Mutating an antibody Fv against a Marinobacterium monooxygenase family protein

The antibody covered a helical surface of its target, an antibiotic biosynthesis monooxygenase family protein from Marinobacterium. The patch mixed charged glutamates and arginines with nonpolar side chains, including proline, alanine, phenylalanine and isoleucine. All structures and binding outcomes described here were predicted by computer, not measured.

Target sequence: MYARHLTFRSTPDNRPEIEAFAGEVYAFFQTLDGFVSVVFGVSEDETEYGSFSLWDTREAAENAGRRAGEEIATRHKRVMMTKAEVKYFEAFSPAQLNRRD

Starting Fv: VH: DVQLQESGPSLVKPSQTLSLTCSVTGDSSSFLIWSWIRKFPGNRLEYMGYVVGNKPGFYNPSLKSRISITRDTSKNQYYLDLNSVTTEDTATYYCANFNSEYWGQGTLVTVSA VL: DIVLTQSPATLSVTPGNSVSLSCRASQSVRMLLHWYQQKSHESPRLLIKYASKLESGIPSRFRGRGRGTRFRLSINSVETEDFGMYFCQQLYSQLRTFGGGTKLEIK

Backbone model:
């Protein structure tokens, strides 16, 4: 399994739109082969936003990111005030965590 | 901006399938998720569901398996099919984007024998 | 399902006076709530998005506030064109439910 970590900066005033944007991304991810889960987050000062998504394969994660960027994020570029930073991680978990997931 | 317009029959008989089309014009390239909403007599609005690209997204559980929402990206259109209709399905039907920022004009569909 | 309860069901007002409409959610929807106006034979018109953001082209006499489970729409100095139905909608869940509406009518 692979994780995709995306972050960008914005403002506290943009938080409601970013939460709605996250809802669009989640609805989209649920239709994709290889999607496992996603968590969306925000820093305490509400200036950094991001997601951590889990996929069966790296190719699934890369496809999801490319399509979300092209088909959803274009409409929300105003609130993505920095270029998104994207990193990929090979996922690993302790046995207790995998049993719960 | 985008513009939406519903089209289809204004009268459907009970037990038949209600089929509506939403045509999208304007800059729709950043809109992946499209929905159907209906308004019953008496001003009650009901969210029916949405399609994500060309794949099913979500359907209101109250409509069970009667509903299908599909999209033809080559024609920039998406569709509502509601089967086994009754007089209780008489409503004005609207198409809208996912966050309901843009709405069609609405089309009244009457279900009557 | 997230239930939105709008109150009052009907609000009678003389033009020039101010009013406030309520929308209460059965659970938190954070700020993911829109307000719409709908006049007879028209589609819904977005007034306020994300609880408090005035939509472009909407008069500044409209103002939204709230978060979580309690939301209000205020209209300062009601004008004759403001009479009609007002609905709230939550966008937090997949089933994006609407309130039952408030009818704003001339007193």
């Amino acid at each position: 399994m692979y994780a995709r970590h995306l972050t960008f900066r914005s403002t506290p005033d943009n938080r409601p739109e970013i939460e709605a944007f996250a809802g669009e991304v989640y609805a989209f991810f649920q239709t994709l082969d290889g999607f496992v889960s996603v968590v969306f987050g925000v820093s305490e000062d509400e200036t950094e936003y991001g997601s951590f998504s889990l996929w069966d394969t790296r190719e699934a994660a890369e496809n999801a990111g490319r399509r979300a960027g092209e088909e959803i994020a274009t409409r929300h570029k105003r609130v993505m005030m920095t270029k998104a930073e994207v990193k990929y991680f090979e996922a690993f978990s302790p046995a207790q965590l995998n049993r719960r997931d | 901006d985008v513009q939406l317009q519903e089209s289809g029959p204004s009268l459907v008989k009970p037990s038949q399938t209600l089929s509506l089309t939403c045509s999208v014009t304007g800059d729709s390239s950043s809109f992946l998720i499209w929905s159907w909403i209906r308004k019953f007599p008496g001003n009650r609005l009901e969210y029916m569901g949405y399609v994500v690209g060309n794949k099913p997204g979500f359907y209101n559980p109250s409509l069970k398996s009667r509903i299908s929402i599909t999209r033809d990206t080559s024609k920039n259109q998406y569709y509502l099919d509601l089967n086994s209709v009754t007089t209780e399905d008489t409503a004005t039907y609207y198409c809208a984007n996912f966050n309901s920022e843009y709405w069609g004009q609405g089309t009244l569909v009457t279900v009557s024998a | 399902d997230i239930v939105l309860t709008q109150s009052p069901a009907t609000l009678s007002v003389t033009p020039g006076n101010s009013v406030s409409l309520s929308c209460r959610a059965s659970q938190s929807v954070r700020m993911l709530l829109h307000w719409y106006q709908q006049k007879s034979h028209e589609s819904p018109r977005l007034l306020i998005k994300y609880a408090s953001k005035l939509e472009s082209g909407i008069p500044s006499r409209f103002r939204g506030r709230g978060r979580g489970t309690r939301f209000r729409l205020s209209i300062n100095s009601v004008e004759t064109e403001d009479f009609g139905m007002y609905f709230c909608q939550q966008l937090y869940s997949q089933l994006r439910t609407f309130g039952g509406g408030t009818k704003l009518e001339i007193k």

Residues are numbered sequentially along each chain, not by an antibody scheme, and antibody residues are labelled heavy or light. In the starting model, the light chain lay over target Pro16, Glu17, Glu19 and Ala20. The heavy chain covered target Glu24, Ala27, Phe28 and Thr31, along with Glu71, Ile72 and Arg75. Each mutant was made from, and compared with, the parent, meaning the best design up to that point.

1. Heavy N97Q lengthened a CDR-H3 asparagine that had no stable contact with the target. The predicted consequence was weakened binding, and the parent was kept. The glutamine made no lasting contact either, although heavy Asn99 gained a hydrogen bond to target Glu24. The contacts did not explain the loss.

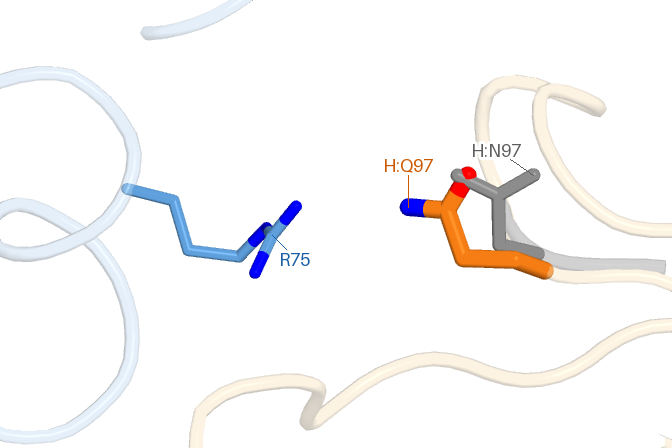
Heavy N97Q is shown near target Arg75, with the old side chain gray, the new one orange and the target blue. These views use one predicted model apiece and draw its polar contacts as dashes; the description keeps to bonds found in a majority of the models.

2. Heavy F98S/light R30F replaced a CDR-H3 ring that rested against target Glu24 and a CDR-L1 arginine that formed a salt bridge with target Glu19. Predicted binding dropped steeply, and the pair was discarded. The model could not place this mutant reliably on the target. Losing the ring, the charge pair or both may have been responsible.

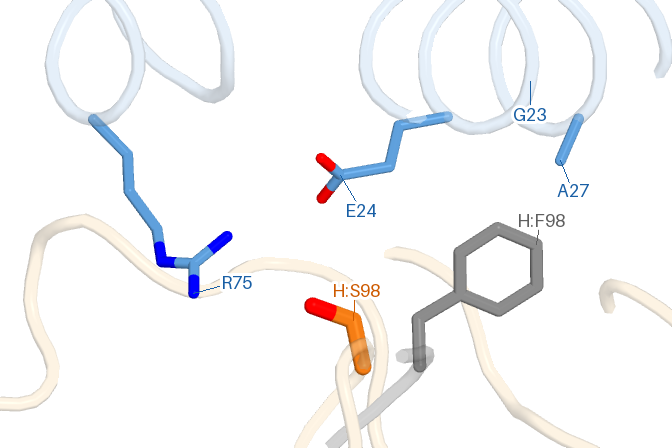
Heavy F98S is laid onto the parent's pose beside target Gly23, Glu24, Ala27 and Arg75.

3. Heavy N97T put a short, branched side chain in place of the CDR-H3 asparagine that lacked a steady target partner. The mutant's predicted affinity was maintained, and the parent stayed. Threonine also formed no stable contact. Since glutamine had done worse, the loop may have accommodated a compact residue more easily than a longer one.

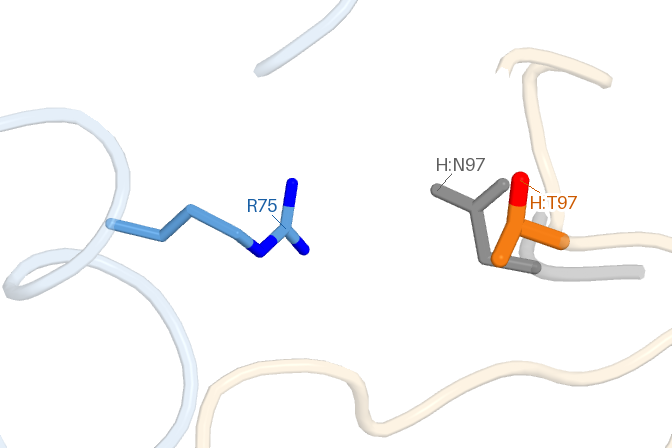
Heavy N97T is shown with target Arg75.

4. Heavy V52T/light Y50F added a hydroxyl at one site and removed one at another. The CDR-H2 valine had touched target Phe28 and Thr31, and the CDR-L2 tyrosine had covered target Pro16, Glu17 and Ala20. Per the model, the pair severely impaired recognition, so it was set aside. No dependable bound structure emerged. Both mutations roughly preserved shape, which suggested that polarity mattered at one or both sites.

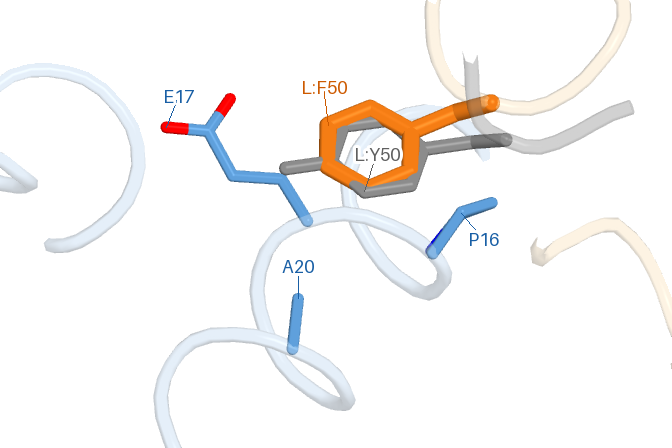
Light Y50F is shown with target Pro16, Glu17 and Ala20.

5. Heavy K55R/light Y50V changed a CDR-H2 lysine lying against target Thr31 and the tyrosine over target Pro16, Glu17 and Ala20. The pair hurt computed binding badly and was not kept. Heavy Arg55 still touched Thr31, adding a hydrogen bond to its backbone and a salt bridge to target Asp33, while light Val50 no longer reached Ala20. The new polar contacts may have been too little to make up for the missing ring.

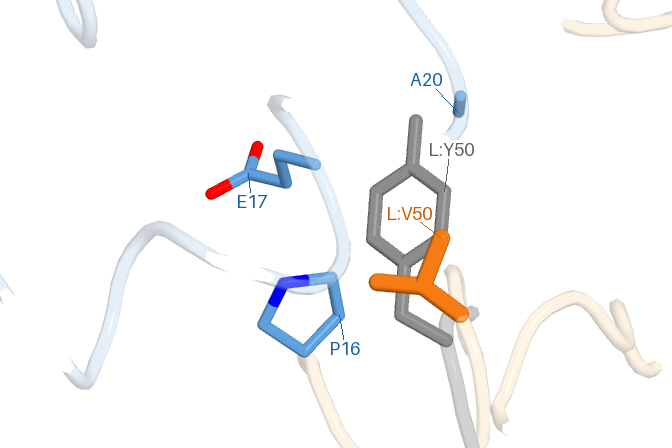
Light Y50V is shown with target Pro16, Glu17 and Ala20.

6. Heavy L32R/K55R replaced a CDR-H1 leucine nestled against target Phe28, Glu71 and Ile72, along with the lysine on target Thr31. The modelled consequence was greatly weakened binding, and the parent remained. Heavy Arg32 formed a salt bridge with Glu71 but lost Phe28 and Ile72 and came near the similarly charged target Arg67. Hydrogen bonds appeared from heavy Arg55 to the Thr31 backbone and from heavy Asn99 to target Glu24. Lost nonpolar packing and charge repulsion plausibly outweighed these additions.

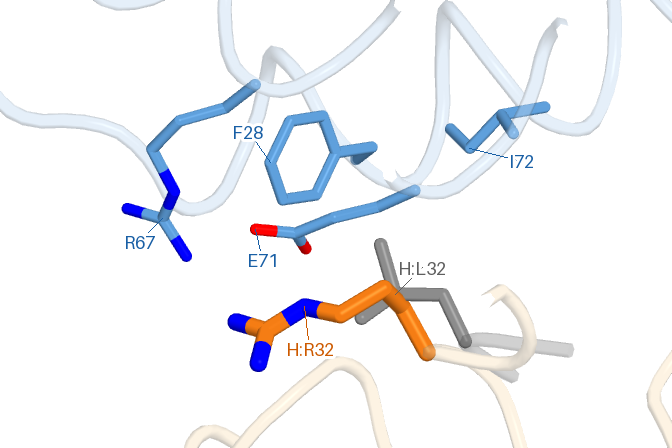
Heavy L32R is shown among target Phe28, Arg67, Glu71 and Ile72.

7. Heavy S29G/F98M altered a CDR-H1 serine with no regular target contact and the phenylalanine on target Glu24. Predicted binding stayed level, and neither mutation was carried forward. Heavy Met98 still leaned on Glu24, and heavy Gly29 found no partner. Heavy Asn99 gained its hydrogen bond to Glu24, while heavy Ser30 lost its packing against target Arg75. A flexible nonpolar side chain apparently could stand in for the ring, at least in this pairing.

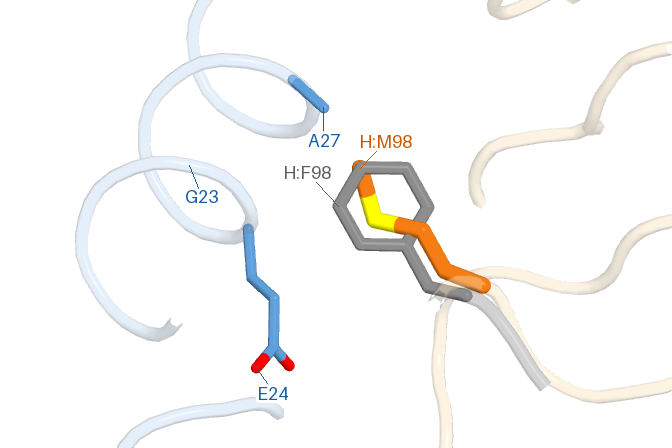
Heavy F98M is shown with target Gly23, Glu24 and Ala27.

8. Heavy F31L exchanged a CDR-H1 phenylalanine that lay against target Arg75. The mutant's expected affinity was about the same, so the parent was retained. Leucine kept that contact, heavy Val52 additionally reached target Ala27, and heavy Asn99 hydrogen bonded to target Glu24. Packing at this position did not seem to require an aromatic ring.

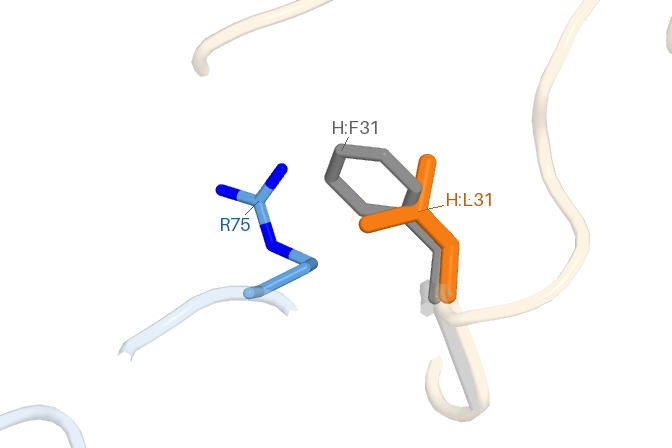
Heavy F31L is shown beside target Arg75.

9. Heavy F31D/light K53S replaced the same phenylalanine on target Arg75 and a CDR-L2 lysine whose positive charge sat near target Arg78. Per the model, recognition was probably left intact, and the pair was not adopted. Heavy Asp31 touched Arg75 and formed a salt bridge with it, while light Ser53 had no persistent contact. The better charge match brought no net gain, perhaps because exposed charges are already well screened by water.

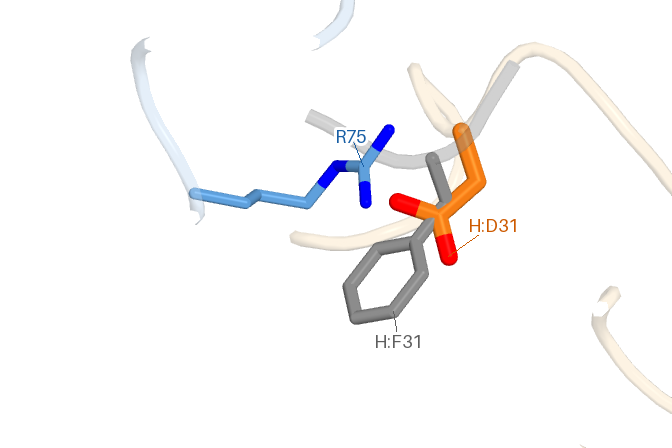
Heavy F31D is shown beside target Arg75.

10. Light Y50N changed only the tyrosine spanning target Pro16, Glu17 and Ala20. It hurt predicted binding and was dropped. Asparagine reached Pro16 alone, and the hydrogen bond from heavy Asn99 to target Glu24 appeared again. This single mutation suggested that the tyrosine's broad face covered the helix in a way that a small amide could not.

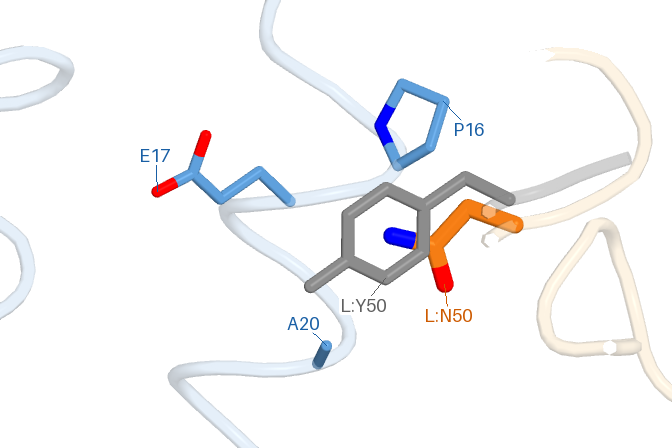
Light Y50N is shown with target Pro16, Glu17 and Ala20.

11. Heavy V52Q put a longer, polar side chain where valine had met target Phe28 and Thr31. The predicted consequence was much weaker binding, and the parent stood. The bound arrangement was too uncertain for contacts to be read. The site probably favored a compact nonpolar residue, an inference that also fitted the earlier double mutant with threonine here.

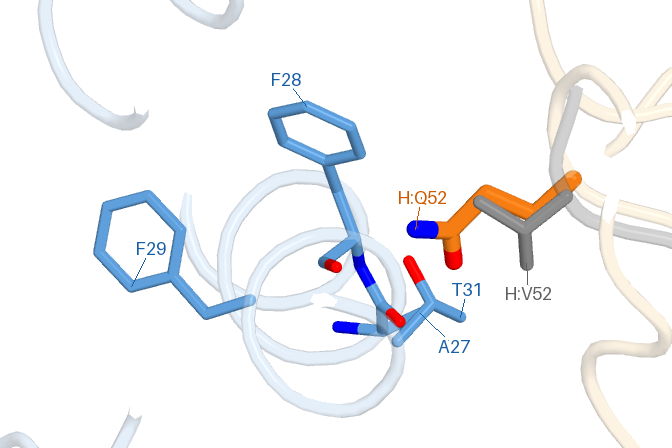
Heavy V52Q is laid onto the parent's pose beside target Ala27, Phe28, Phe29 and Thr31.

12. Heavy P56R replaced a CDR-H2 proline that only grazed target Thr31. Predicted binding rose, and this mutant became the parent. Arginine likewise just brushed Thr31, so direct contacts did not account for the gain. Removing proline's backbone constraint or adding positive charge near an acidic surface might have contributed.

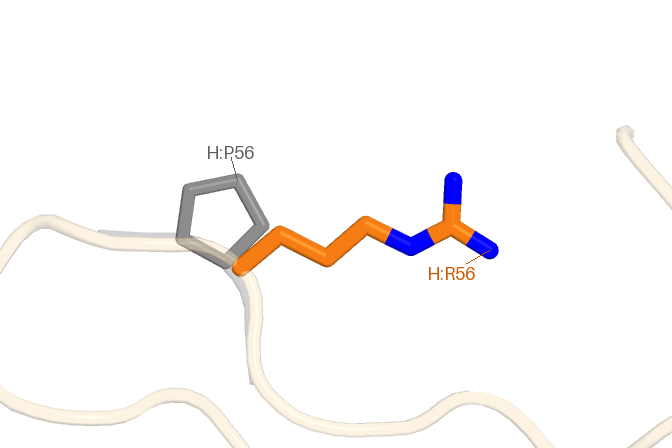
Heavy P56R is shown with no target residue close enough to be drawn.

13. Light R30V, made on the parent carrying heavy P56R, removed an arginine that lay against target Glu19 and formed a salt bridge with it, though it was also near target Arg15. The mutant's computed affinity decreased, and the arginine was kept. Valine hardly reached Glu19. The attraction to the glutamate was likely worth more than any relief from repulsion by Arg15.

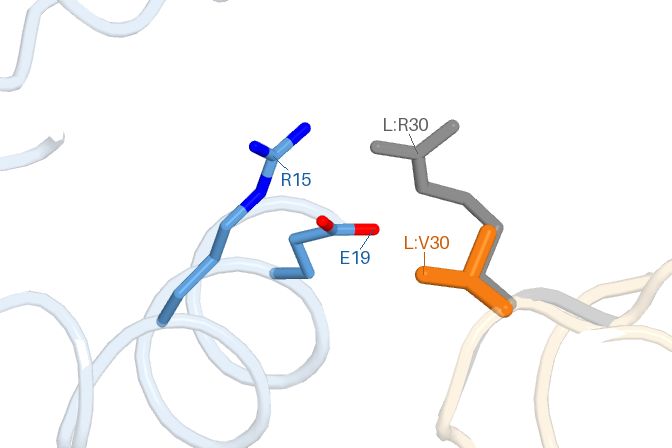
Light R30V is shown with target Arg15 and Glu19.

14. Heavy S30N enlarged a CDR-H1 serine that touched target Arg75 and hydrogen bonded to it through the antibody backbone. Per the model, recognition was essentially unchanged, and the parent stayed. Asparagine kept the hydrogen bond but lost the packing. A backbone bond needs no particular side chain, which may explain the tolerance.

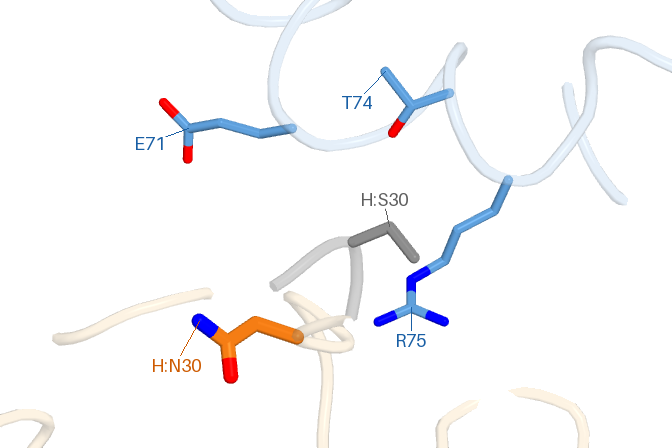
Heavy S30N is shown with target Glu71, Thr74 and Arg75.

15. Light M31I substituted a branched side chain for the flexible CDR-L1 methionine on target Pro16. It hurt modelled binding severely and was rejected. Isoleucine still touched Pro16, but light Arg30 lost its packing against target Glu19 and light Leu32 lost target Ala20. Branching close to the backbone may have shifted the loop and displaced both neighbors.

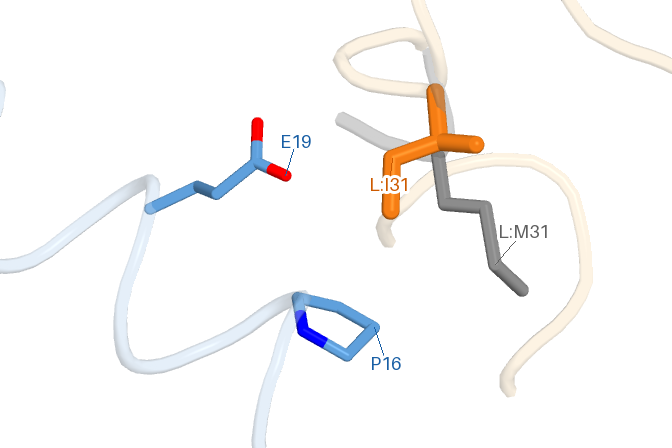
Light M31I is shown with target Pro16 and Glu19.

16. Heavy F98W/light Y50S enlarged the ring on target Glu24 and removed the ring over target Pro16, Glu17 and Ala20. The computed consequence was sharply weakened binding, and neither mutation was kept. The model gave no trustworthy placement. The loss agreed with the other replacements of light Tyr50, but any effect of the tryptophan could not be separated.

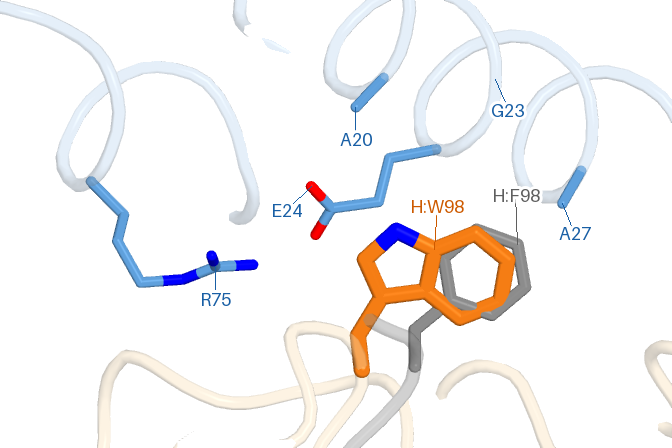
Heavy F98W is laid onto the parent's pose among target Ala20, Gly23, Glu24, Ala27 and Arg75.

17. Heavy S30Y/Y50I changed the serine on target Arg75 and the heavy chain's CDR-H2 tyrosine, which rested on target Ala27. Predicted binding rose, and both mutations joined heavy P56R in the new parent. Heavy Tyr30 lay against Arg75 without the backbone hydrogen bond, while heavy Ile50 only skimmed Ala27. Aromatic rings can pair favorably with arginine, which offered one possible reason, but neither mutation was tested alone.

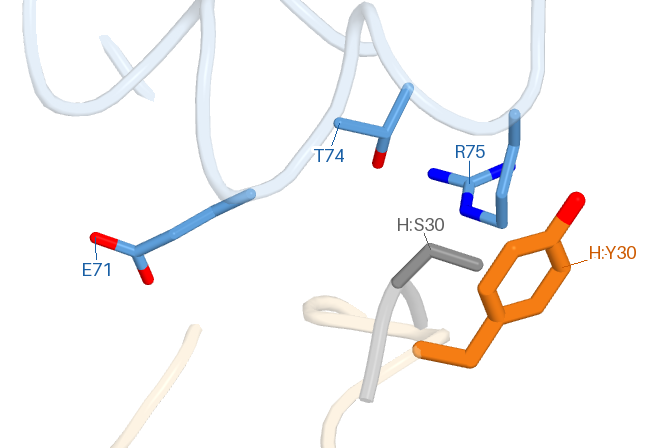
Heavy S30Y is shown with target Glu71, Thr74 and Arg75.

18. Heavy L32P replaced the leucine that contacted target Phe28, Glu71 and Ile72. The mutant's predicted affinity decreased, and the parent was retained. Proline kept only Glu71, although heavy Phe98 gained contact with target Ala27. As with arginine here, Phe28 and Ile72 were lost, suggesting that leucine's nonpolar reach mattered.

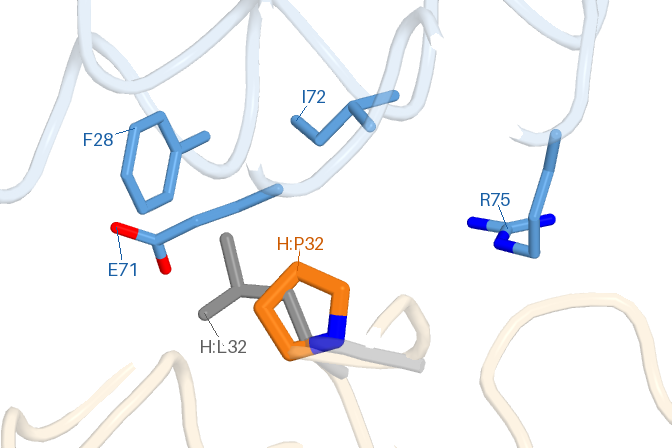
Heavy L32P is shown among target Phe28, Glu71, Ile72 and Arg75.

The best design overall carried heavy S30Y/Y50I/P56R with an unchanged light chain. It was predicted to bind better than the starting Fv, and its interface was modelled with confidence.

Final Fv: VH: DVQLQESGPSLVKPSQTLSLTCSVTGDSSYFLIWSWIRKFPGNRLEYMGIVVGNKRGFYNPSLKSRISITRDTSKNQYYLDLNSVTTEDTATYYCANFNSEYWGQGTLVTVSA VL: DIVLTQSPATLSVTPGNSVSLSCRASQSVRMLLHWYQQKSHESPRLLIKYASKLESGIPSRFRGRGRGTRFRLSINSVETEDFGMYFCQQLYSQLRTFGGGTKLEIK

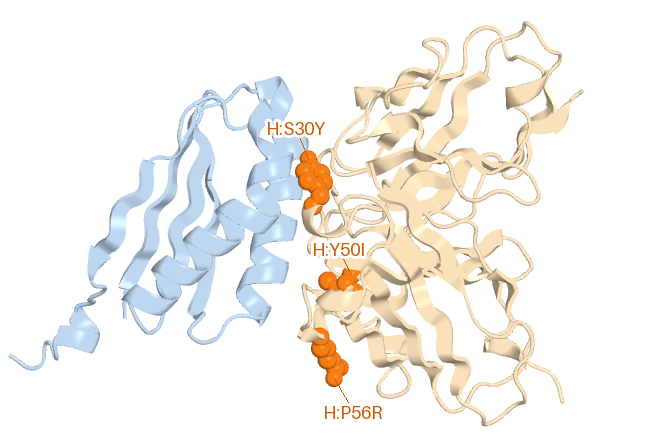
The whole final complex is shown with the target pale blue, the antibody pale orange and the heavy S30Y/Y50I/P56R side chains as orange spheres.

The predictions favored a binder with closely fitted nonpolar side chains around target Phe28: a leucine at heavy 32 that also reached target Ile72, and a compact valine at heavy 52 beside target Thr31. On the light chain, they favored the broad Tyr50 over target Pro16, Glu17 and Ala20, the unbranched Met31 on Pro16, and the positive Arg30 opposite target Glu19. A single mutation at each of these positions lowered predicted binding.

There was more freedom elsewhere. Heavy 31 accepted leucine beside target Arg75, or aspartate in a double mutant, and heavy 98 accepted methionine against target Glu24 in another. The predicted gains came from arginine at heavy 56 and from tyrosine at heavy 30 together with isoleucine at heavy 50.

The predictions argued against shrinking light Tyr50, branching light Met31 near its backbone, removing the light Arg30 salt bridge, making heavy Val52 polar or giving up the packing of heavy Leu32. Extra polar contacts were a poor guide by themselves, since no mutant that gained a salt bridge or the heavy Asn99 hydrogen bond was predicted to bind better than its parent.